Start with one tyrosine, sitting on a loop of our target, an archaeal YdhG-like domain-containing protein. In the starting model, side chains from all three of a nanobody's binding loops, the CDRs, gather around its ring. Every structure and outcome you will meet is computed, and none comes from an assay.

Here is the target: MAPQQNASPEMVDDYLARVTPRFRTALQQLRRTIKAAAPGAEEIISYKMPAFRDNGMLVYYGAFKDHCSFFIASAKVRRQFSAELKPFETGKGTLRFTPDRPLPSGLVTRIVKARVAENASRRHAK

And here is the starting nanobody: DVQLVESGGGLVQPGGSLRLSCAASESFFRDSMMAWYRQGPGEQRELVAVITYFGVTKYADSVKGRFTISRDNAKNMVYLLMSNLRPEDTAVYYCNRLFDDPWGQGTQVTVSS

Modelled complex:
């Protein structure tokens, strides 16, 4: 039996359990895509929403009243993918999605990998 | 077309207080995590405080207990109340969405003995 990890993945599980079932399914799929793209990343709760961290913050995600949101912890990475993100943007930089119009998994994967690489390179420039 | 405007900076003595304001367009402000950043002389820009749309806040350790971020969603305003100011708080302060580039020139805060 693997040792039970303390806190952060369990806290994300607790968050998702309180989300409506329709949004929960979409967020669980997003979570799986991010984890696959960054298997060494730590799951935490930050600003009362799920987030991933790997040598710094990667992304945040969560449920709101009428939609889900995805936050990229890098303006540079967001700009790199701005054309593909445009259908999901509201007010220049807030990314919204719903179960009916999810973020494409390939796009999420590329964004997460780009942010992981950015964080790794910034560690040396400290 | 202006997305946000910072104001309220100035010269203040150590131990003094200032309230910074950030006026943003409604579309810029919606669903946002808003933040104050600062950049001191010769320093890199640092995150000072964050407030989410629902009012969840977080502060840099250097300002906890002295600074308070707040937002007024009806007026699309974000504020930073700075108390017990120290010379090391001297910086240009910028308001923006968390993890976005600064939009304006910021507002200068100078704390001098």
């Amino acid at each position: 039996m693997a040792p039970q990890q303390n806190a952060s993945p369990e806290m994300v599980d607790d968050y998702l359990a309180r989300v409506t079932p329709r949004f929960r399914t979409a967020l669980q799929q997003l979570r799986r895509t991010i984890k696959a793209a960054a298997p060494g990343a730590e799951e935490i709760i930050s600003y009362k929403m799920p987030a991933f961290r790997d040598n710094g913050m990667l992304v945040y995600y969560g449920a709101f009243k009428d939609h889900c949101s995805f936050f990229i912890a890098s303006a540079k990475v967001r700009r790199q993918f701005s054309a593909e993100l445009k259908p999901f943007e509201t007010g220049k930089g807030t990314l919204r999605f719903t179960p009916d119009r999810p973020l494409p998994s390939g796009l999420v994967t590329r964004i997460v990998k780009a942010r992981v690489a950015e964080n790794a390179s910034r560690r040396h420039a400290k | 077309d202006v997305q946000l405007v910072e104001s309220g900076g100035g010269l203040v003595q150590p131990g003094g207080s200032l309230r910074l304001s950030c006026a943003a367009s409604e579309s810029f402000f919606r669903d946002s995590m808003m933040a104050w950043y600062r950049q001191g002389p010769g320093e890199q820009r640092e995150l000072v405080a964050v407030i989410t749309y629902f009012g969840v806040t977080k502060y840099a350790d250097s300002v906890k207990g002295r600074f308070t971020i707040s937002r007024d969603n009806a007026k699309n305003m974000v504020y930073l109340l700075m108390s017990n100011l120290r010379p090391e708080d001297t910086a240009v302060y910028y308001c923006n969405r968390l993890f976005d580039d600064p939009w304006g020139q910021g507002t200068q805060v100078t704390v001098s003995s």

Numbering runs sequentially along each chain, with no antibody scheme, which makes our tyrosine the target's Y47. Each variant makes one swap in the best design so far, the incumbent.

## F99L

We begin in CDR3, with F to L at position 99. The phenylalanine rests against target Y60 and A73, and its backbone hydrogen-bonds to target A75. In this variant, predicted binding is far weaker than in the incumbent. No reliable pose emerges; leucine probably cannot replace the broad, flat ring.

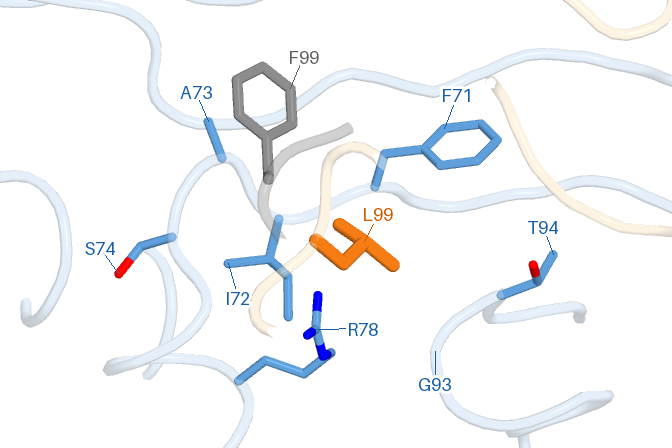
F to L at position 99, laid onto the earlier pose near target F71 and A73, with the old side chain gray, the new orange and target residues blue. Only one of the repeated predictions is pictured each time, with dashes for its possible hydrogen bonds; the text follows the consensus of the predictions, so the two can differ.

## D100T

Next door, we try D to T at position 100, where aspartate forms a salt bridge with target R78. With this swap, predicted affinity slips. The model cannot place the binder with confidence, plausibly because neutral threonine gives up the attraction to arginine.

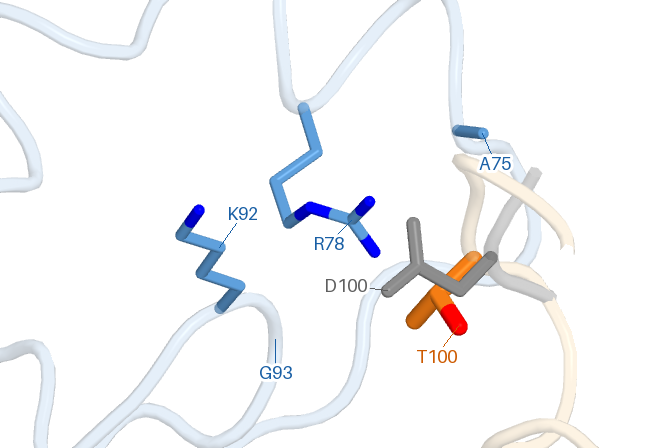
D to T at position 100, near target R78 and K92.

## F99M

Now F to M at position 99, again replacing the ring beside target Y60 and A73. Should we adopt it, the target is expected to be held far more weakly. The pose is again uncertain. Methionine and leucine are both hydrophobic, so greasiness alone seems insufficient here.

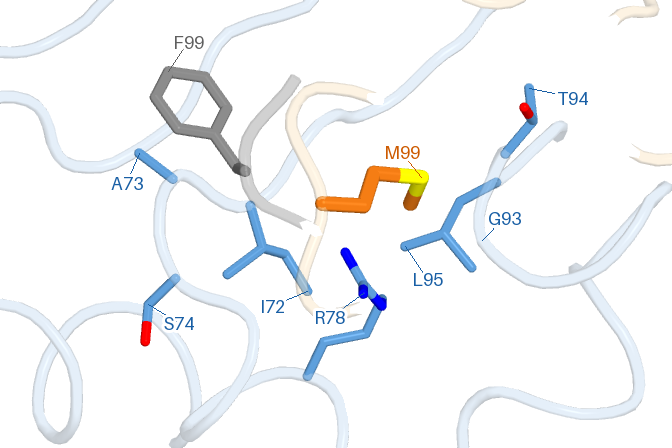
F to M at position 99, laid onto the earlier pose near target A73 and S74.

## S27Y

In CDR1, take S to Y at position 27, where serine just grazes target G91. For this variant, the computed strength of binding persists, roughly unchanged. Tyrosine settles against G91, while binder R97 stops leaning on target K92. Gain and loss may cancel, and we keep serine.

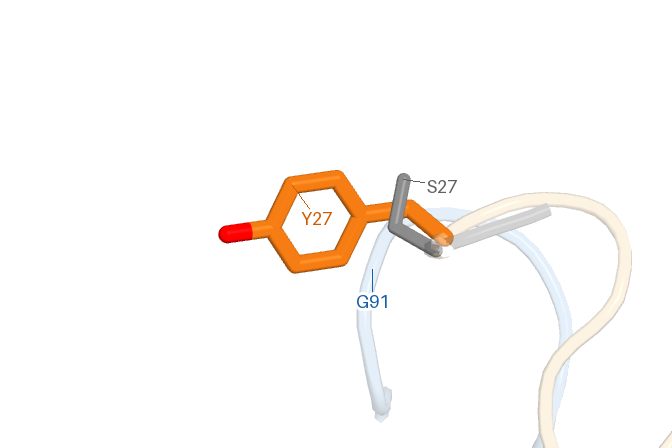
S to Y at position 27, beside target G91.

## V56T

Over in CDR2, the change is V to T at position 56, whose valine lies against target Y47 and K48. The predicted effect on the binder's hold: looser. No trustworthy pose comes back. Threonine has nearly valine's shape but trades a methyl for a hydroxyl, suggesting that this spot prefers a nonpolar surface.

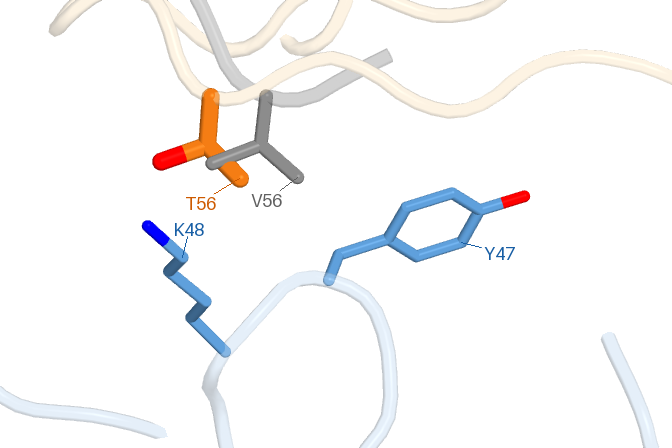
V to T at position 56, beside target Y47 and K48.

## Y53F

Staying in CDR2, we make Y to F at position 53, where tyrosine has no consistent contact with the target. In this variant, modelled binding is stronger than in the incumbent. Phenylalanine has no consistent contact either, so the contacts leave the gain unexplained. This becomes the incumbent.

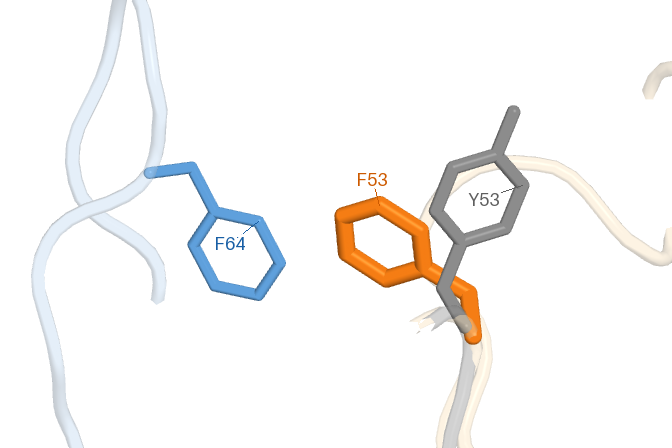
Y to F at position 53, near target F64.

## V56D

Now V to D at position 56, back at the valine touching target Y47 and K48. Where this swap is made, predicted affinity drops steeply. The pose is unresolved. You might expect aspartate to pair with the lysine, but putting a charge against a ring and the lysine's hydrocarbon stem probably costs too much.

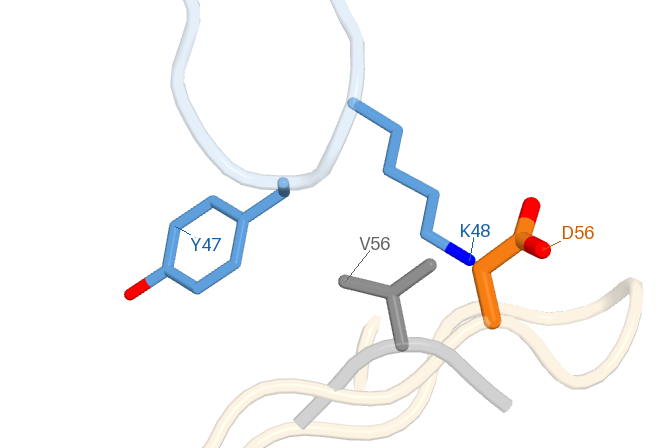
V to D at position 56, beside target Y47 and K48.

## V56A

What about V to A at position 56, at that same contact with target Y47 and K48? Should we adopt it, the model has the target held more weakly. Alanine still meets K48 but misses Y47, and binder D31 loses a hydrogen bond to target H67. Taken together, the swaps here suggest a need for both nonpolar character and reach.

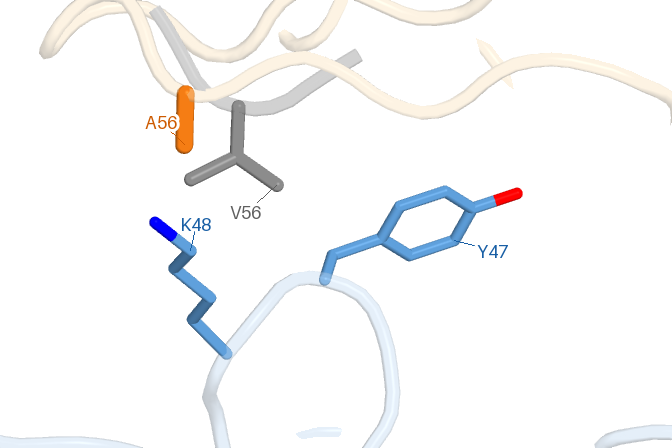
V to A at position 56, beside target Y47 and K48.

## R97W

Back in CDR3, consider R to W at position 97. Arginine lies along target K92 and hydrogen-bonds to its backbone. For this variant, the predicted strength of binding grows greatly.

Tryptophan gives up the hydrogen bond but stays against K92, and binder F28 gains contact with target E89, T90 and G91. Binder R30 no longer sits near the like-charged target R96, while binder D31 loses target H67 and binder M33 loses target Y47. A neutral ring probably suits the lysine better than another positive charge does, and may let CDR1 reseat. This is our new incumbent.

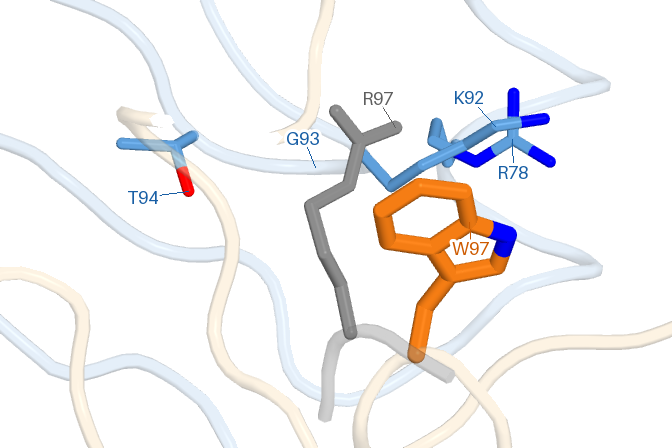
R to W at position 97, near target R78, K92 and G93.

## E26Y

The next change is E to Y at position 26 in CDR1, where glutamate forms a salt bridge with target K92. The computed effect on the hold: neither appreciably tighter nor looser. Tyrosine lies against target G91 and K92, while binder F28 loses target E89. Packing apparently makes up for the charge pair, and the incumbent stays.

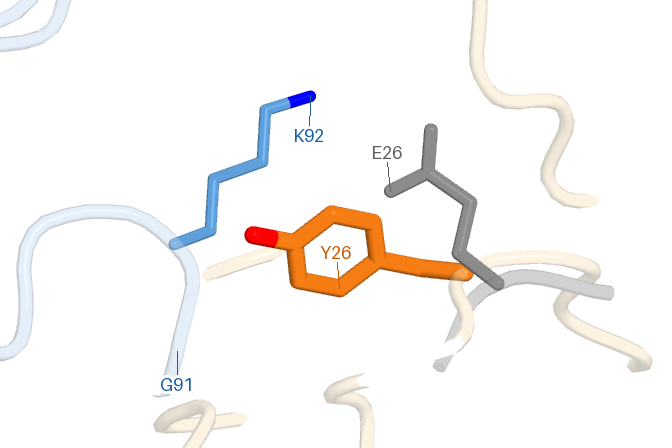
E to Y at position 26, beside target G91 and K92.

## L98V

Now L to V at position 98, a CDR3 leucine touching target Y47. In this variant, predicted binding is much weaker than in the incumbent. Valine makes no lasting contact, although binder M33 regains Y47. Binder F99 loses target F71, and binder D100 and D101 lose their salt bridges to target R78 and R79. The shorter, beta-branched side chain seems to unsettle the whole loop.

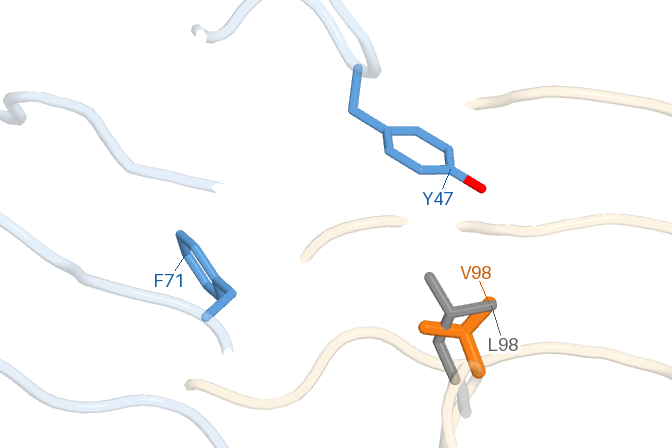
L to V at position 98, near target Y47 and F71.

## V50L

In CDR2 we try V to L at position 50, another neighbour of target Y47. With this swap, modelled affinity falls sharply. Leucine keeps Y47, binder M33 gains it, and binder F53 reaches target M49. But binder V56 and L98 both lose Y47, and binder F28 loses target E89. The extra bulk likely crowds its neighbours off the ring.

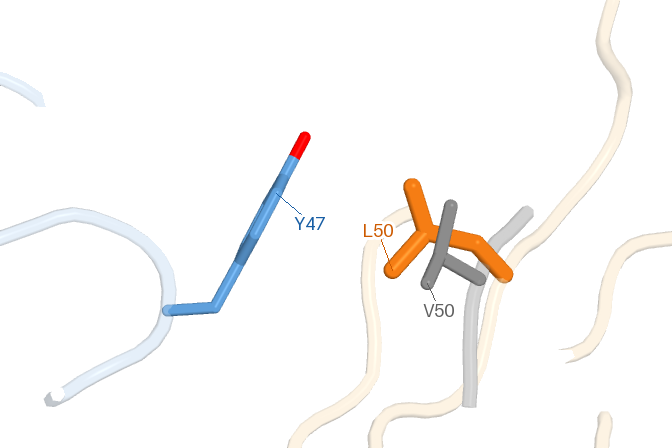
V to L at position 50, beside target Y47.

## F53W

Next is F to W at position 53, where the incumbent's phenylalanine by now touches target F64 and T94. Should we adopt it, the target is predicted to be held about equally tightly. Tryptophan keeps those partners and adds target M49 and S69, while binder M33 regains target Y47. There seems to be room for a larger ring but no reward, so phenylalanine stays.

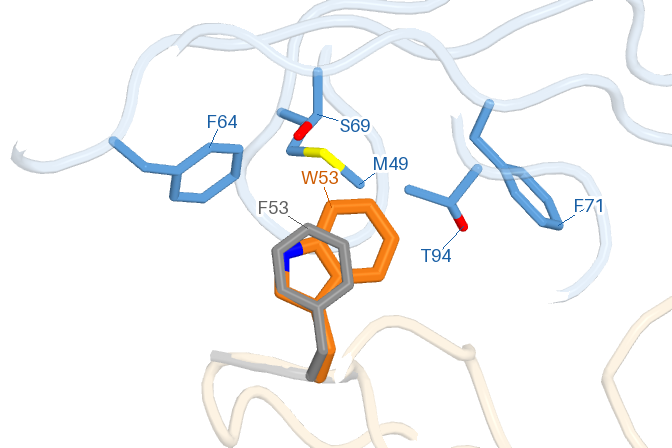
F to W at position 53, among target M49, F64, S69 and T94.

## P102Q

At the end of CDR3 comes P to Q at position 102, where proline has no regular partner on the target. For this variant, the expected strength of binding grows. Glutamine only brushes target R79; binder D101 gains contact with target A75, and binder D100 loses its salt bridge to target R78. Perhaps removing proline's backbone constraint lets the loop settle better. We carry this swap forward.

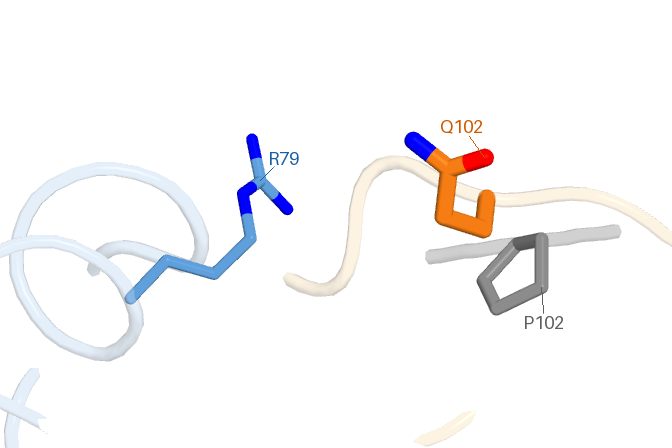
P to Q at position 102, near target R79.

## F54Y

In CDR2, the change is F to Y at position 54, a ring nestled against target M49 and F64. The predicted effect on the hold: essentially none. Tyrosine keeps both and hydrogen-bonds to the backbone of target Y47. However, binder M33 loses target M49, and binder D100 loses a salt bridge with target K92. These may offset the new bond, and the incumbent stands.

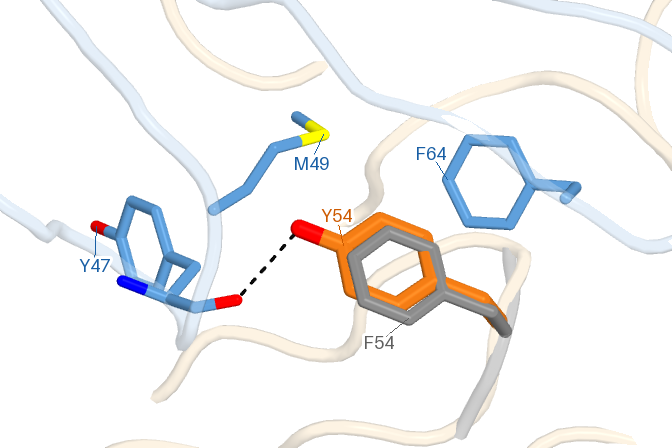
F to Y at position 54, beside target Y47, M49 and F64.

## D31Y

In CDR1, take D to Y at position 31. Aspartate touches and hydrogen-bonds to target T90 and forms a salt bridge with target R96, while its backbone bonds to target T94. In this variant, computed binding is far weaker than in the incumbent.

Tyrosine still touches T90 and keeps the backbone bond, but the side-chain hydrogen bond and salt bridge go. Binder F28 also loses T90, though binder D100 regains target R78. A small acid apparently fits this polar spot in a way a bulky neutral ring cannot.

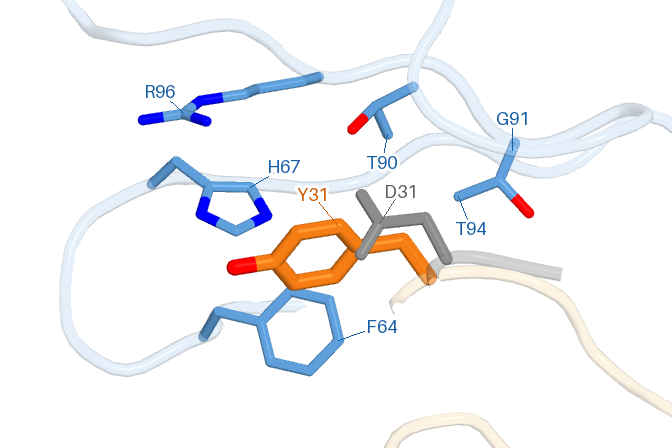
D to Y at position 31, near target T90, T94 and R96.

## What this target wants

The best design overall carries Y to F at position 53, R to W at position 97 and P to Q at position 102. It is predicted to bind far better than the start, with a confidently modelled interface.

Here is its sequence: DVQLVESGGGLVQPGGSLRLSCAASESFFRDSMMAWYRQGPGEQRELVAVITFFGVTKYADSVKGRFTISRDNAKNMVYLLMSNLRPEDTAVYYCNWLFDDQWGQGTQVTVSS

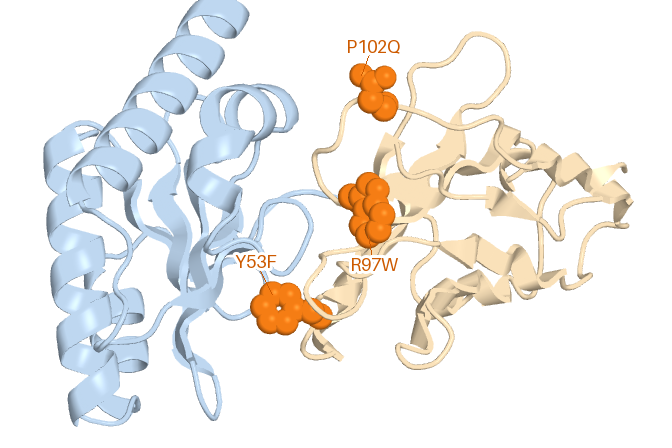
The final complex, with the target pale blue, the binder pale orange and the side chains that differ from the start as orange spheres.

Around target Y47, the predictions favor closely fitted nonpolar side chains: binder V50, V56 and L98. They favor aromatic rings too: binder F99 against target M57, Y60, F71 and A73, binder W97 against target K92, and binder F53 and F54 by target F64, where tryptophan and tyrosine respectively do about as well. Binder F28 covers the target's loop from E89 to G91.

The target's positive charges call for acids: binder D31 for R96, D100 for K92 or R78, and D101 for R79, though that last acid goes untested. At binder position 102, glutamine is preferred to proline.

Finally, the predictions argue against losing the binder's ring at 99 or its acids at 31 and 100, against arginine at 97, and against enlarging 50, shortening 98, or making 56 smaller or polar. Added contact alone does not promise a gain, so check what each swap costs its neighbours.